Student: The surface this binder covers is a patch of loops, strands and a helix, mixing aromatic and charged side chains. It belongs to the endolytic peptidoglycan transglycosylase RlpA from Pseudomonadota.

The target is: MSLTKRRLSLASLALLAACSSAPVRQGGGYYLDDGPGANPPPNLERTPDAVPTLEPIKASTARPYTVMGRTYVPLTQPGGYRARGTASWYGRRYHGQPTSSGERYDMYAMTAAHTTLPIPSYAKVTNVSNGKTVVVRINDRGPFRGDRLIDLSYVAAYKLNMLGPGSALVEVESILPGAPVSSPVITARADPQPEPLPAADPPVSAEVGGVYVQLGAFSQRANADSFLTRMRTELAWLAESLNVEAHNGLYRVRAGPYADRAQAGEVAQRIEQALDLKPALTAH

The starting 67-residue minibinder is: QRLPRLSGHQREVLYELFLEEYKEENPNETDPEKAFREFKEQFGEDPDVSEEELRKEFEPVFREFYQ

A model of the two together, with the target as the first chain:
């Protein structure tokens, strides 16, 4: 019954398997059947870029959420975001299937997935190696692989000339419709390297117990610190109990420890009532 | 906490990430059902996709991952 506890601490081990006989992922897709559809439209290179418009953000996609123990805080407005990271792309297997927005993935439409950009919103994506640039509509969440910044539609990856390599270093810039295009080089990035984790947690001595109320967990300390600041402001009654702690490879924003699950549960319920955020109860 | 709806693409990315950890502890696993059951224990239920649909979706991912 304890096997599940070990799953959350192993993000770094994926890199060790990269040199083995692990499955080969070809191109920018994640699967062997990735590639063009059976009947691609002619002239894919002439597919119009997405046209930025200011659209109402879909509320169901705007709340903080946690996937595989990592917390993502969606942006509430378009614009003001610029980051570098690795892009990949969707294969044809998912053509016609729903995205996070409820829109269907059309491999021949200029769309993308991003973990925090508003849905819907628009982004300029530049392939750093060749300078090619496209505009995509963000209509999906993901990718949920920490080494990837954005997943592009097939045709967007085609126009960036990244199908052959399978991935590319890109710069992603959120578009505020009606604002001037162009930004000087901005040093903010999604993250070129995760901050090294603190030393592995020592064997915890039996004298430390209690239950924590975890509000979020982040791979980067800066994101945890920003979330902590926001939580202390929004939950002033809890502010002195909130801290960032490095544990099992993540920076966790938590309140506690509390003597037992009943006390922690009361705090968690107050947090949920005050915010649309359901915290987790954890033993460490 | 309510997750946003995940696309099938992003569900498979998550399953591959799970399998990276799972294979480390189970390098000779040959039964996709065992891996699937452990994934389900970690993630629980997806409100928009039945367990049967997920099983069908993930079985070929397992086979490719373990080849």
């Amino acid at each position: 019954m304890s096997l599940t506890k070990r799953r959350l601490s192993l993000a770094s081990l994926a890199l060790l398997a990269a040199c083995s006989s692990a499955p080969v992922r070809q191109g920018g897709g994640y699967y062997l059947d990735d590639g063009p559809g059976a009947n691609p439209p002619p002239n894919l290179e002439r597919t119009p870029d997405a046209v930025p418009t200011l659209e109402p953000i879909k509320a169901s996609t705007a709340r903080p959420y946690t996937v595989m123990g990592r917390t993502y805080v969606p942006l509430t407005q378009p614009g003001g975001y610029r980051a570098r990271g690795t892009a990949s792309w969707y294969g044809r297997r998912y053509h016609g299937q729903p995205t996070s927005s409820g829109e269907r993935y059309d491999m021949y439409a200029m769309t993308a997935a991003h973990t925090t950009l508003p849905i819907p919103s628009y982004a300029k994506v530049t392939n750093v190696s060749n300078g090619k640039t496209v505009v995509v509509r963000i209509n999906d969440r993901g990718p949920f692989r920490g080494d990837r910044l954005i997943d592009l539609s097939y045709v967007a990856a085609y126009k960036l000339n990244m199908l052959g390599p399978g991935s590319a270093l890109v710069e992603v810039e959120s578009i505020l419709p009606g604002a001037p295009v162009s930004s000087p080089v901005i040093t903010a990035r999604a993250d070129p390297q995760p901050e090294p984790l603190p030393a592995a947690d020592p064997p915890v001595s039996a004298e430390v117990g209690g239950v924590y109320v975890q509000l979020g967990a982040f791979s980067q300390r800066a994101n945890a610190d920003s979330f902590l600041t926001r939580m202390r402001t929004e939950l002033a009654w809890l502010a002195e109990s909130l801290n960032v702690e490095a544990h099992n490879g993540l920076y966790r924003v938590r309140a506690g420890p509390y003597a037992d699950r009943a006390q922690a549960g009361e705090v968690a319920q107050r947090i949920e009532q005050a915010l649309d955020l359901k915290p987790a109860l954890t033993a460490h | 906490q309510r997750l946003p709806r995940l696309s099938g693409h992003q569900r498979e990315v998550l399953y591959e990430l799970f399998l990276e950890e799972y294979k480390e502890e189970n390098p000779n696993e040959t039964d996709p059902e065992k891996a699937f059951r452990e994934f389900k224990e970690q993630f629980g239920e997806d409100p928009d996709v039945s367990e049967e649909e997920l099983r069908k979706e993930f079985e070929p991912v397992f086979r490719e991952f373990y080849q």

Tutor: The binder lays its opening loop and first helix across target Tyr65, Met68, Tyr94, Phe144 and Asp151. All structures and binding effects here are computed predictions, not experimental measurements.

Student: Does changing binder arginine 5 to glutamine, glutamate 21 to methionine and phenylalanine 43 to isoleucine make the association less stable?

Tutor: Yes, predicted stability falls. Binder Arg5 hydrogen-bonds to target Ser100 through its backbone, which glutamine could also do, and binder Glu21 has no steady partner. Disturbing the second helix's Phe43, against target Met68, may matter, but the new contacts are too uncertain to tell.

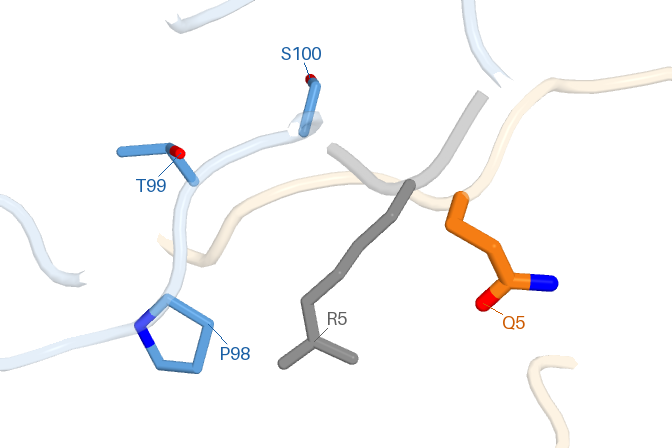
Binder arginine 5 to glutamine near target Thr99 and Ser100, with the old side chain gray, the new orange and target residues blue. Dashes in these pictures mark polar contacts in a single prediction; a bond that most other predictions lack is treated as absent in the text.

Student: True or false: glutamate 12 to arginine with leucine 14 to glutamate strengthens binding.

Tutor: False; predicted binding gets much weaker, with no reliable placement. Binder Glu12 originally forms a salt bridge with target Arg93, while binder Leu14 rests on target Val67, Met68 and Phe144. Like-charge repulsion and a charge on a greasy patch could both hurt.

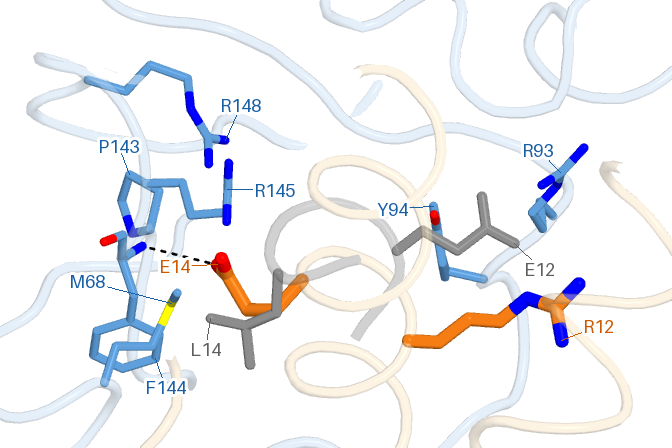
Binder glutamate 12 to arginine and leucine 14 to glutamate, with target Met68, Arg93 and Phe144.

Student: What is your verdict on leucine 3 to threonine, glutamine 10 to glutamate, glutamate 21 to arginine and glutamate 24 to lysine: help, hindrance or neither?

Tutor: A predicted hindrance, leaving the binder's position uncertain. Binder Gln10 hydrogen-bonds to target Asp151, which would probably repel glutamate. The other replaced residues have little or no target contact.

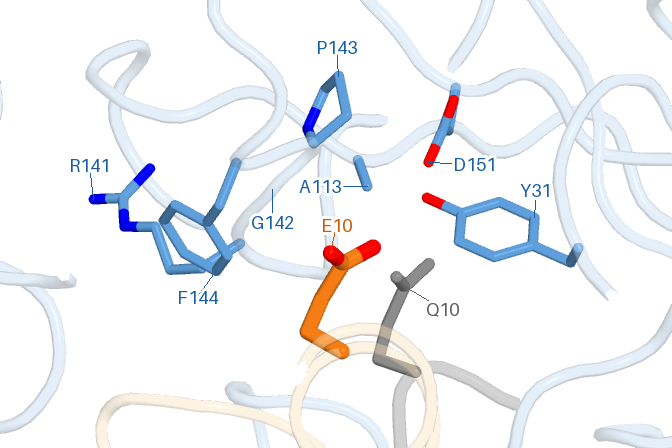
Binder glutamine 10 to glutamate, with target Phe144 and Asp151.

Student: Which way does binding move with glutamine 10 to aspartate, glutamate 12 to glycine, valine 13 to tyrosine and glutamate 64 to leucine?

Tutor: Sharply downward in the prediction, and no dependable pose emerges. Aspartate would face target Asp151, and glycine cannot bridge to target Arg93. The other changes may disturb contacts with target Tyr31 and Leu32.

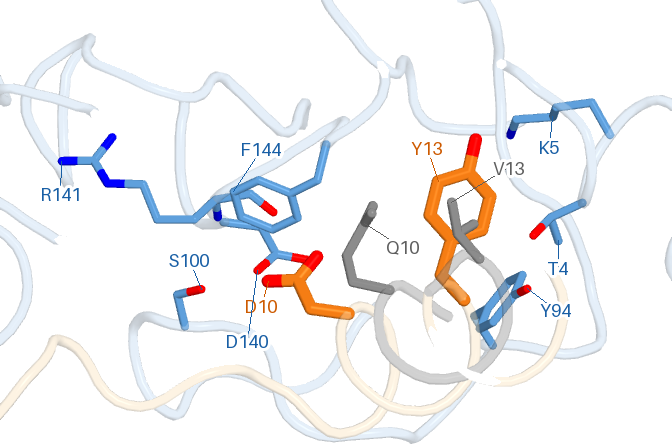
Binder glutamine 10 to aspartate and valine 13 to tyrosine, with target Tyr94, Arg141 and Phe144.

Student: True or false: the design with arginine 2 to methionine, glutamine 10 to glutamate, glutamate 21 to arginine and phenylalanine 43 to tyrosine binds less tightly than the running best.

Tutor: True, it is predicted to bind far less tightly, so the start remains the running best. Removing binder Arg2's charge near target Arg63 could help, but an acid facing target Asp151 may outweigh that. Without a trustworthy pose, this stays an inference.

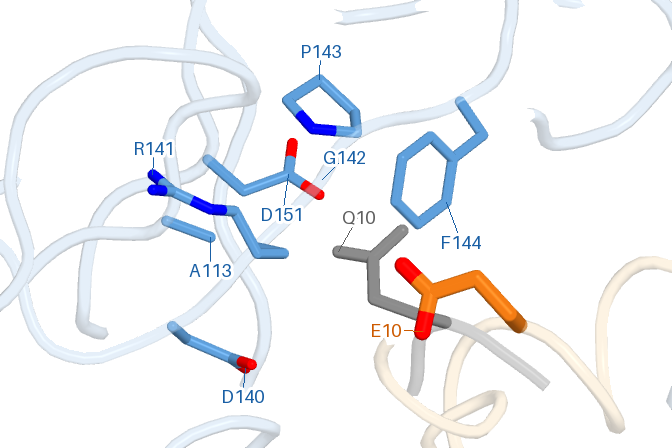
Binder glutamine 10 to glutamate, with target Asp140 and Asp151.

Student: Do glutamine 10 to arginine, valine 13 to glutamate and phenylalanine 43 to glutamine make the association less stable?

Tutor: No, the modelled association becomes far more stable, making this the running best. The binder shifts, and its Arg10 turns the hydrogen bond with target Asp151 into a salt bridge. Binder Val13 has a backbone bond to target Tyr31, whereas its replacement bonds to the backbone of target Phe144 and Arg145, as suits a carboxylate. Binder Gln43 still touches target Met68 and adds a bond to its backbone. All three may contribute.

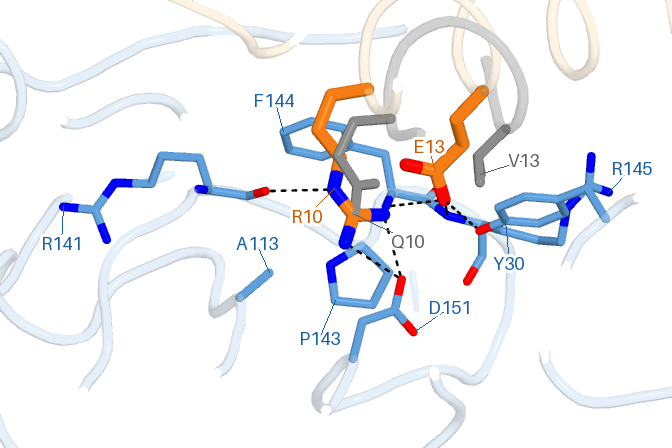
Binder glutamine 10 to arginine and valine 13 to glutamate, with target Phe144, Arg145 and Asp151.

Student: True or false: histidine 9 to glutamine with leucine 54 to glutamine strengthens binding.

Tutor: True, predicted binding improves, and both changes carry forward. Binder Gln9 stays against target Tyr90 and Tyr94, trading histidine's hydrogen bond to Tyr94 for one to the backbone of target Gly91. Its flexible amide may fit better there. Binder position 54 has no steady contact, though its effect is not isolated.

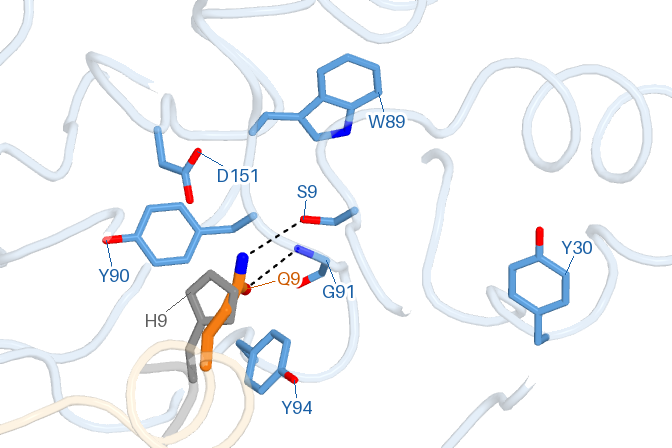
Binder histidine 9 to glutamine, with target Tyr90, Gly91 and Tyr94.

Student: Are serine 7 to aspartate, arginine 10 to tryptophan and glutamate 64 to aspartate a help, a hindrance or neither?

Tutor: A large predicted hindrance, with the placement unresolved. Tryptophan cannot replace the salt bridge to target Asp151. Binder Ser7 hydrogen-bonds to target Asp140, which would likely repel aspartate.

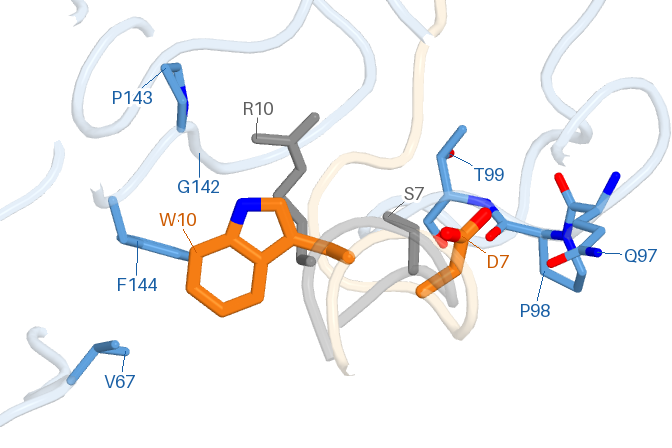
Binder serine 7 to aspartate and arginine 10 to tryptophan, laid onto the earlier pose, with target Thr99, Pro143 and Phe144.

Student: In which direction do proline 4 to tyrosine, leucine 17 to aspartate and glutamate 64 to leucine take binding?

Tutor: Downward: computed binding deteriorates greatly. Binder Pro4 sits on target Tyr65 and Val67, and binder Leu17 on target Met68, Phe144 and Arg145. The new arrangement is unclear, but losing a rigid loop residue and a hydrophobic contact could both be costly.

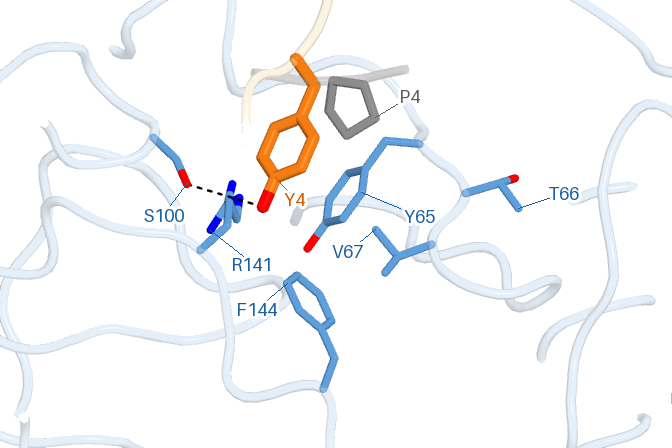
Binder proline 4 to tyrosine, with target Tyr65 and Val67.

Student: True or false: glutamine 9 to tyrosine with leucine 17 to aspartate gives looser binding than the running best.

Tutor: True, much looser in the model. Binder Tyr9 keeps the aromatic neighbours but loses the bond to target Gly91. Binder Asp17 touches target Arg145 but gives up leucine's packing against target Met68 and Phe144, and binder Glu13 also lets go of Phe144. These losses plausibly add up.

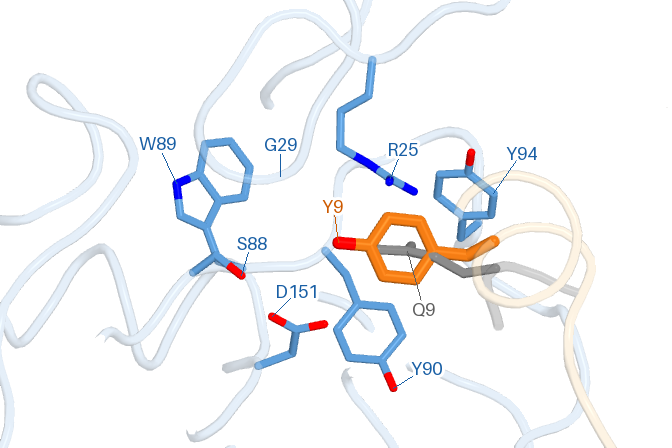
Binder glutamine 9 to tyrosine, with target Tyr90 and Tyr94.

Student: Do arginine 10 to lysine, glutamate 20 to leucine, glutamine 43 to methionine and valine 61 to isoleucine destabilize the association?

Tutor: Yes, it is predicted to be less stable. In a shifted pose, binder Lys10 still pairs with target Asp151 but leaves target Arg141 and Phe144. The salt bridge from binder position 20 to target Arg145 disappears, as does the bond to target Met68's backbone. Binder Ile61's new contact with target Arg25 apparently cannot compensate.

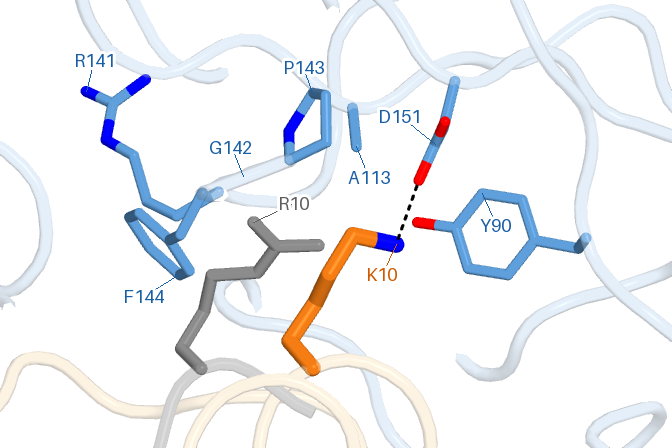
Binder arginine 10 to lysine, with target Pro143 and Asp151.

Student: True or false: glutamate 16 to tyrosine, glutamate 21 to tyrosine and glutamine 43 to leucine strengthen binding.

Tutor: False; expected binding gets far weaker. The binder moves, and its new tyrosines meet target Tyr30, Leu13 and Leu16. However, binder position 16 loses its salt bridge to target Arg145, and position 43 its hold on target Met68. Added packing seems a poor exchange for those interactions.

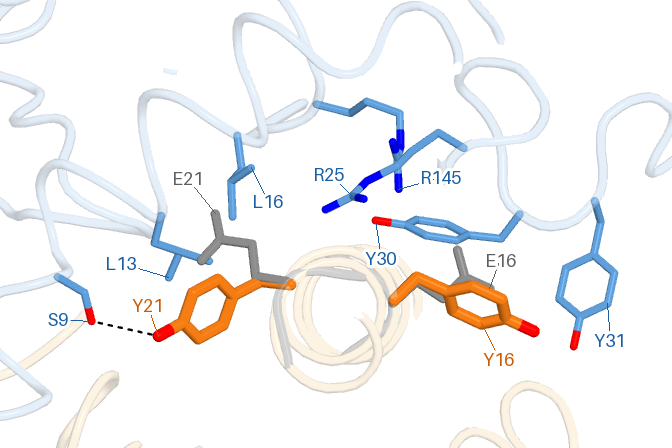
Binder glutamates 16 and 21 to tyrosine, with the old binder laid onto the new pose, beside target Leu13, Leu16, Tyr30 and Arg145.

Student: What is your verdict on glutamine 9 to phenylalanine with glutamate 13 to valine?

Tutor: A major hindrance to predicted binding, with no convincing pose. Neither new side chain can hydrogen-bond, so the binder presumably forfeits its links to the target backbone at Gly91, Phe144 and Arg145.

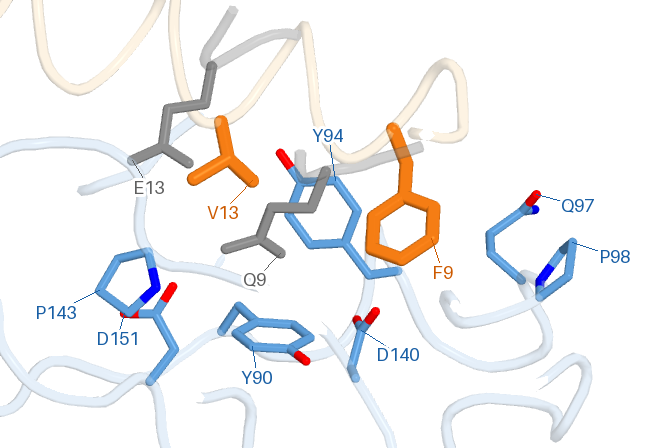
Binder glutamine 9 to phenylalanine and glutamate 13 to valine, with target Tyr90, Tyr94 and Pro143.

Student: Which way does binding go with glutamate 20 to phenylalanine and glutamate 21 to glutamine?

Tutor: Downward: modelled binding deteriorates. Binder position 20 swaps its salt bridge with target Arg145 for contact with target Pro23. That is the likelier cause, since binder position 21 only grazes target Met68 either way.

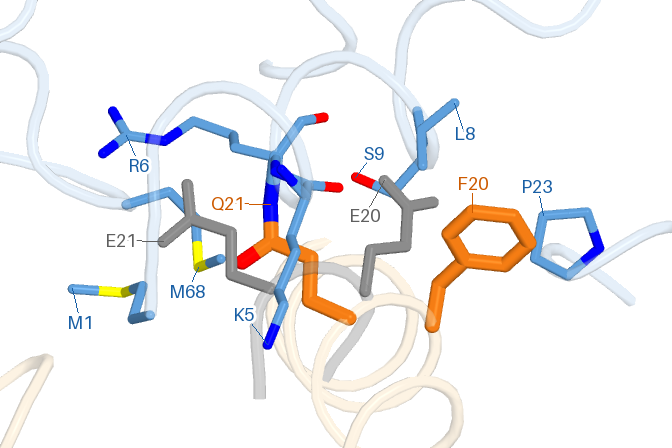
Binder glutamate 20 to phenylalanine and glutamate 21 to glutamine, with target Pro23 and Met68.

Student: True or false: with glycine 8 to alanine, asparagine 28 to aspartate, aspartate 46 to phenylalanine and phenylalanine 65 to valine, the design binds less tightly than the running best.

Tutor: False; it is predicted to bind more tightly and becomes the running best. Binder Ala8 rests against target Tyr94, which glycine only brushes, and alanine generally steadies helices. The pose shifts, moving binder Leu14 from target Met68 onto Val67 and Phe144. The other changes make no steady contact, but may contribute indirectly.

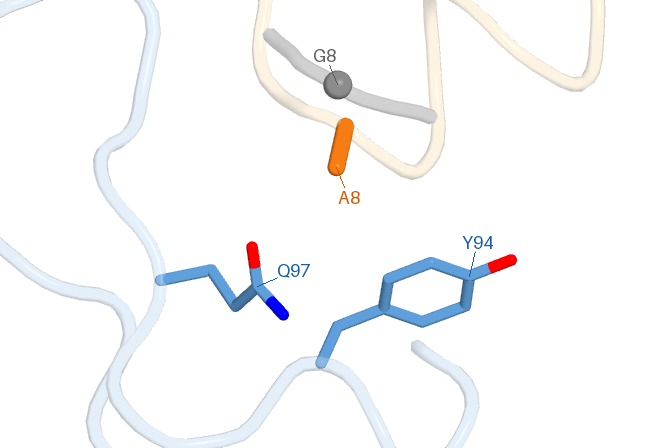
Binder glycine 8 to alanine, with target Tyr94 and Gln97.

Student: Do glutamate 12 to lysine, glutamate 13 to lysine, leucine 14 to glutamine and glutamate 16 to tyrosine make the association less stable?

Tutor: Yes, far less stable by prediction, with no settled placement. Binder Glu12 pairs with target Arg93, binder Glu16 with target Arg25 and Arg145, and binder Glu13 with the target backbone. Lysines probably repel this arginine-rich surface, while glutamine is a polar substitute for leucine's hydrophobic packing.

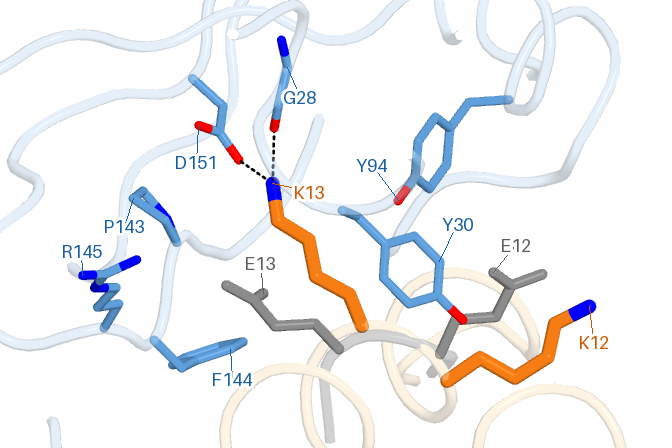
Binder glutamates 12 and 13 to lysine, with target Tyr94, Phe144 and Arg145.

Student: Which design is best overall?

Tutor: The one that adds alanine 8 and its three companion changes, with predicted binding far better than the start's. It carries Ala8, Gln9, Arg10, Glu13, Asp28, Gln43, Phe46, Gln54 and Val65.

Its sequence is: QRLPRLSAQRREELYELFLEEYKEENPDETDPEKAFREFKEQQGEFPDVSEEEQRKEFEPVFREVYQ

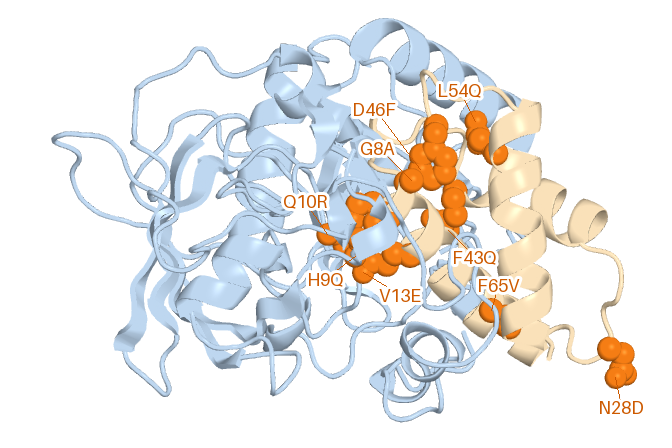
The final complex, with the target pale blue, the binder pale orange and side chains differing from the start as orange spheres.

Student: What does this target want from a binder?

Tutor: The changes come in groups, so individual preferences are inferred. The predictions favor a first helix with arginine at 10 facing target Asp151, and glutamates at 12, 16 and 20 facing target Arg93, Arg25 and Arg145. They also favor side chains that hydrogen-bond to the target backbone: binder Gln9, Glu13 and, from the second helix, Gln43.

For packing, they favor binder Pro4 on target Tyr65, binder Ala8 on target Tyr94, and binder Leu14 and Leu17 over target Val67, Met68 and Phe144. In the binder, they disfavor acids at 7, 10, 14 or 17, positive charges at 12 or 13, and hydrophobic or aromatic replacements that sacrifice salt bridges or bonds to the target backbone.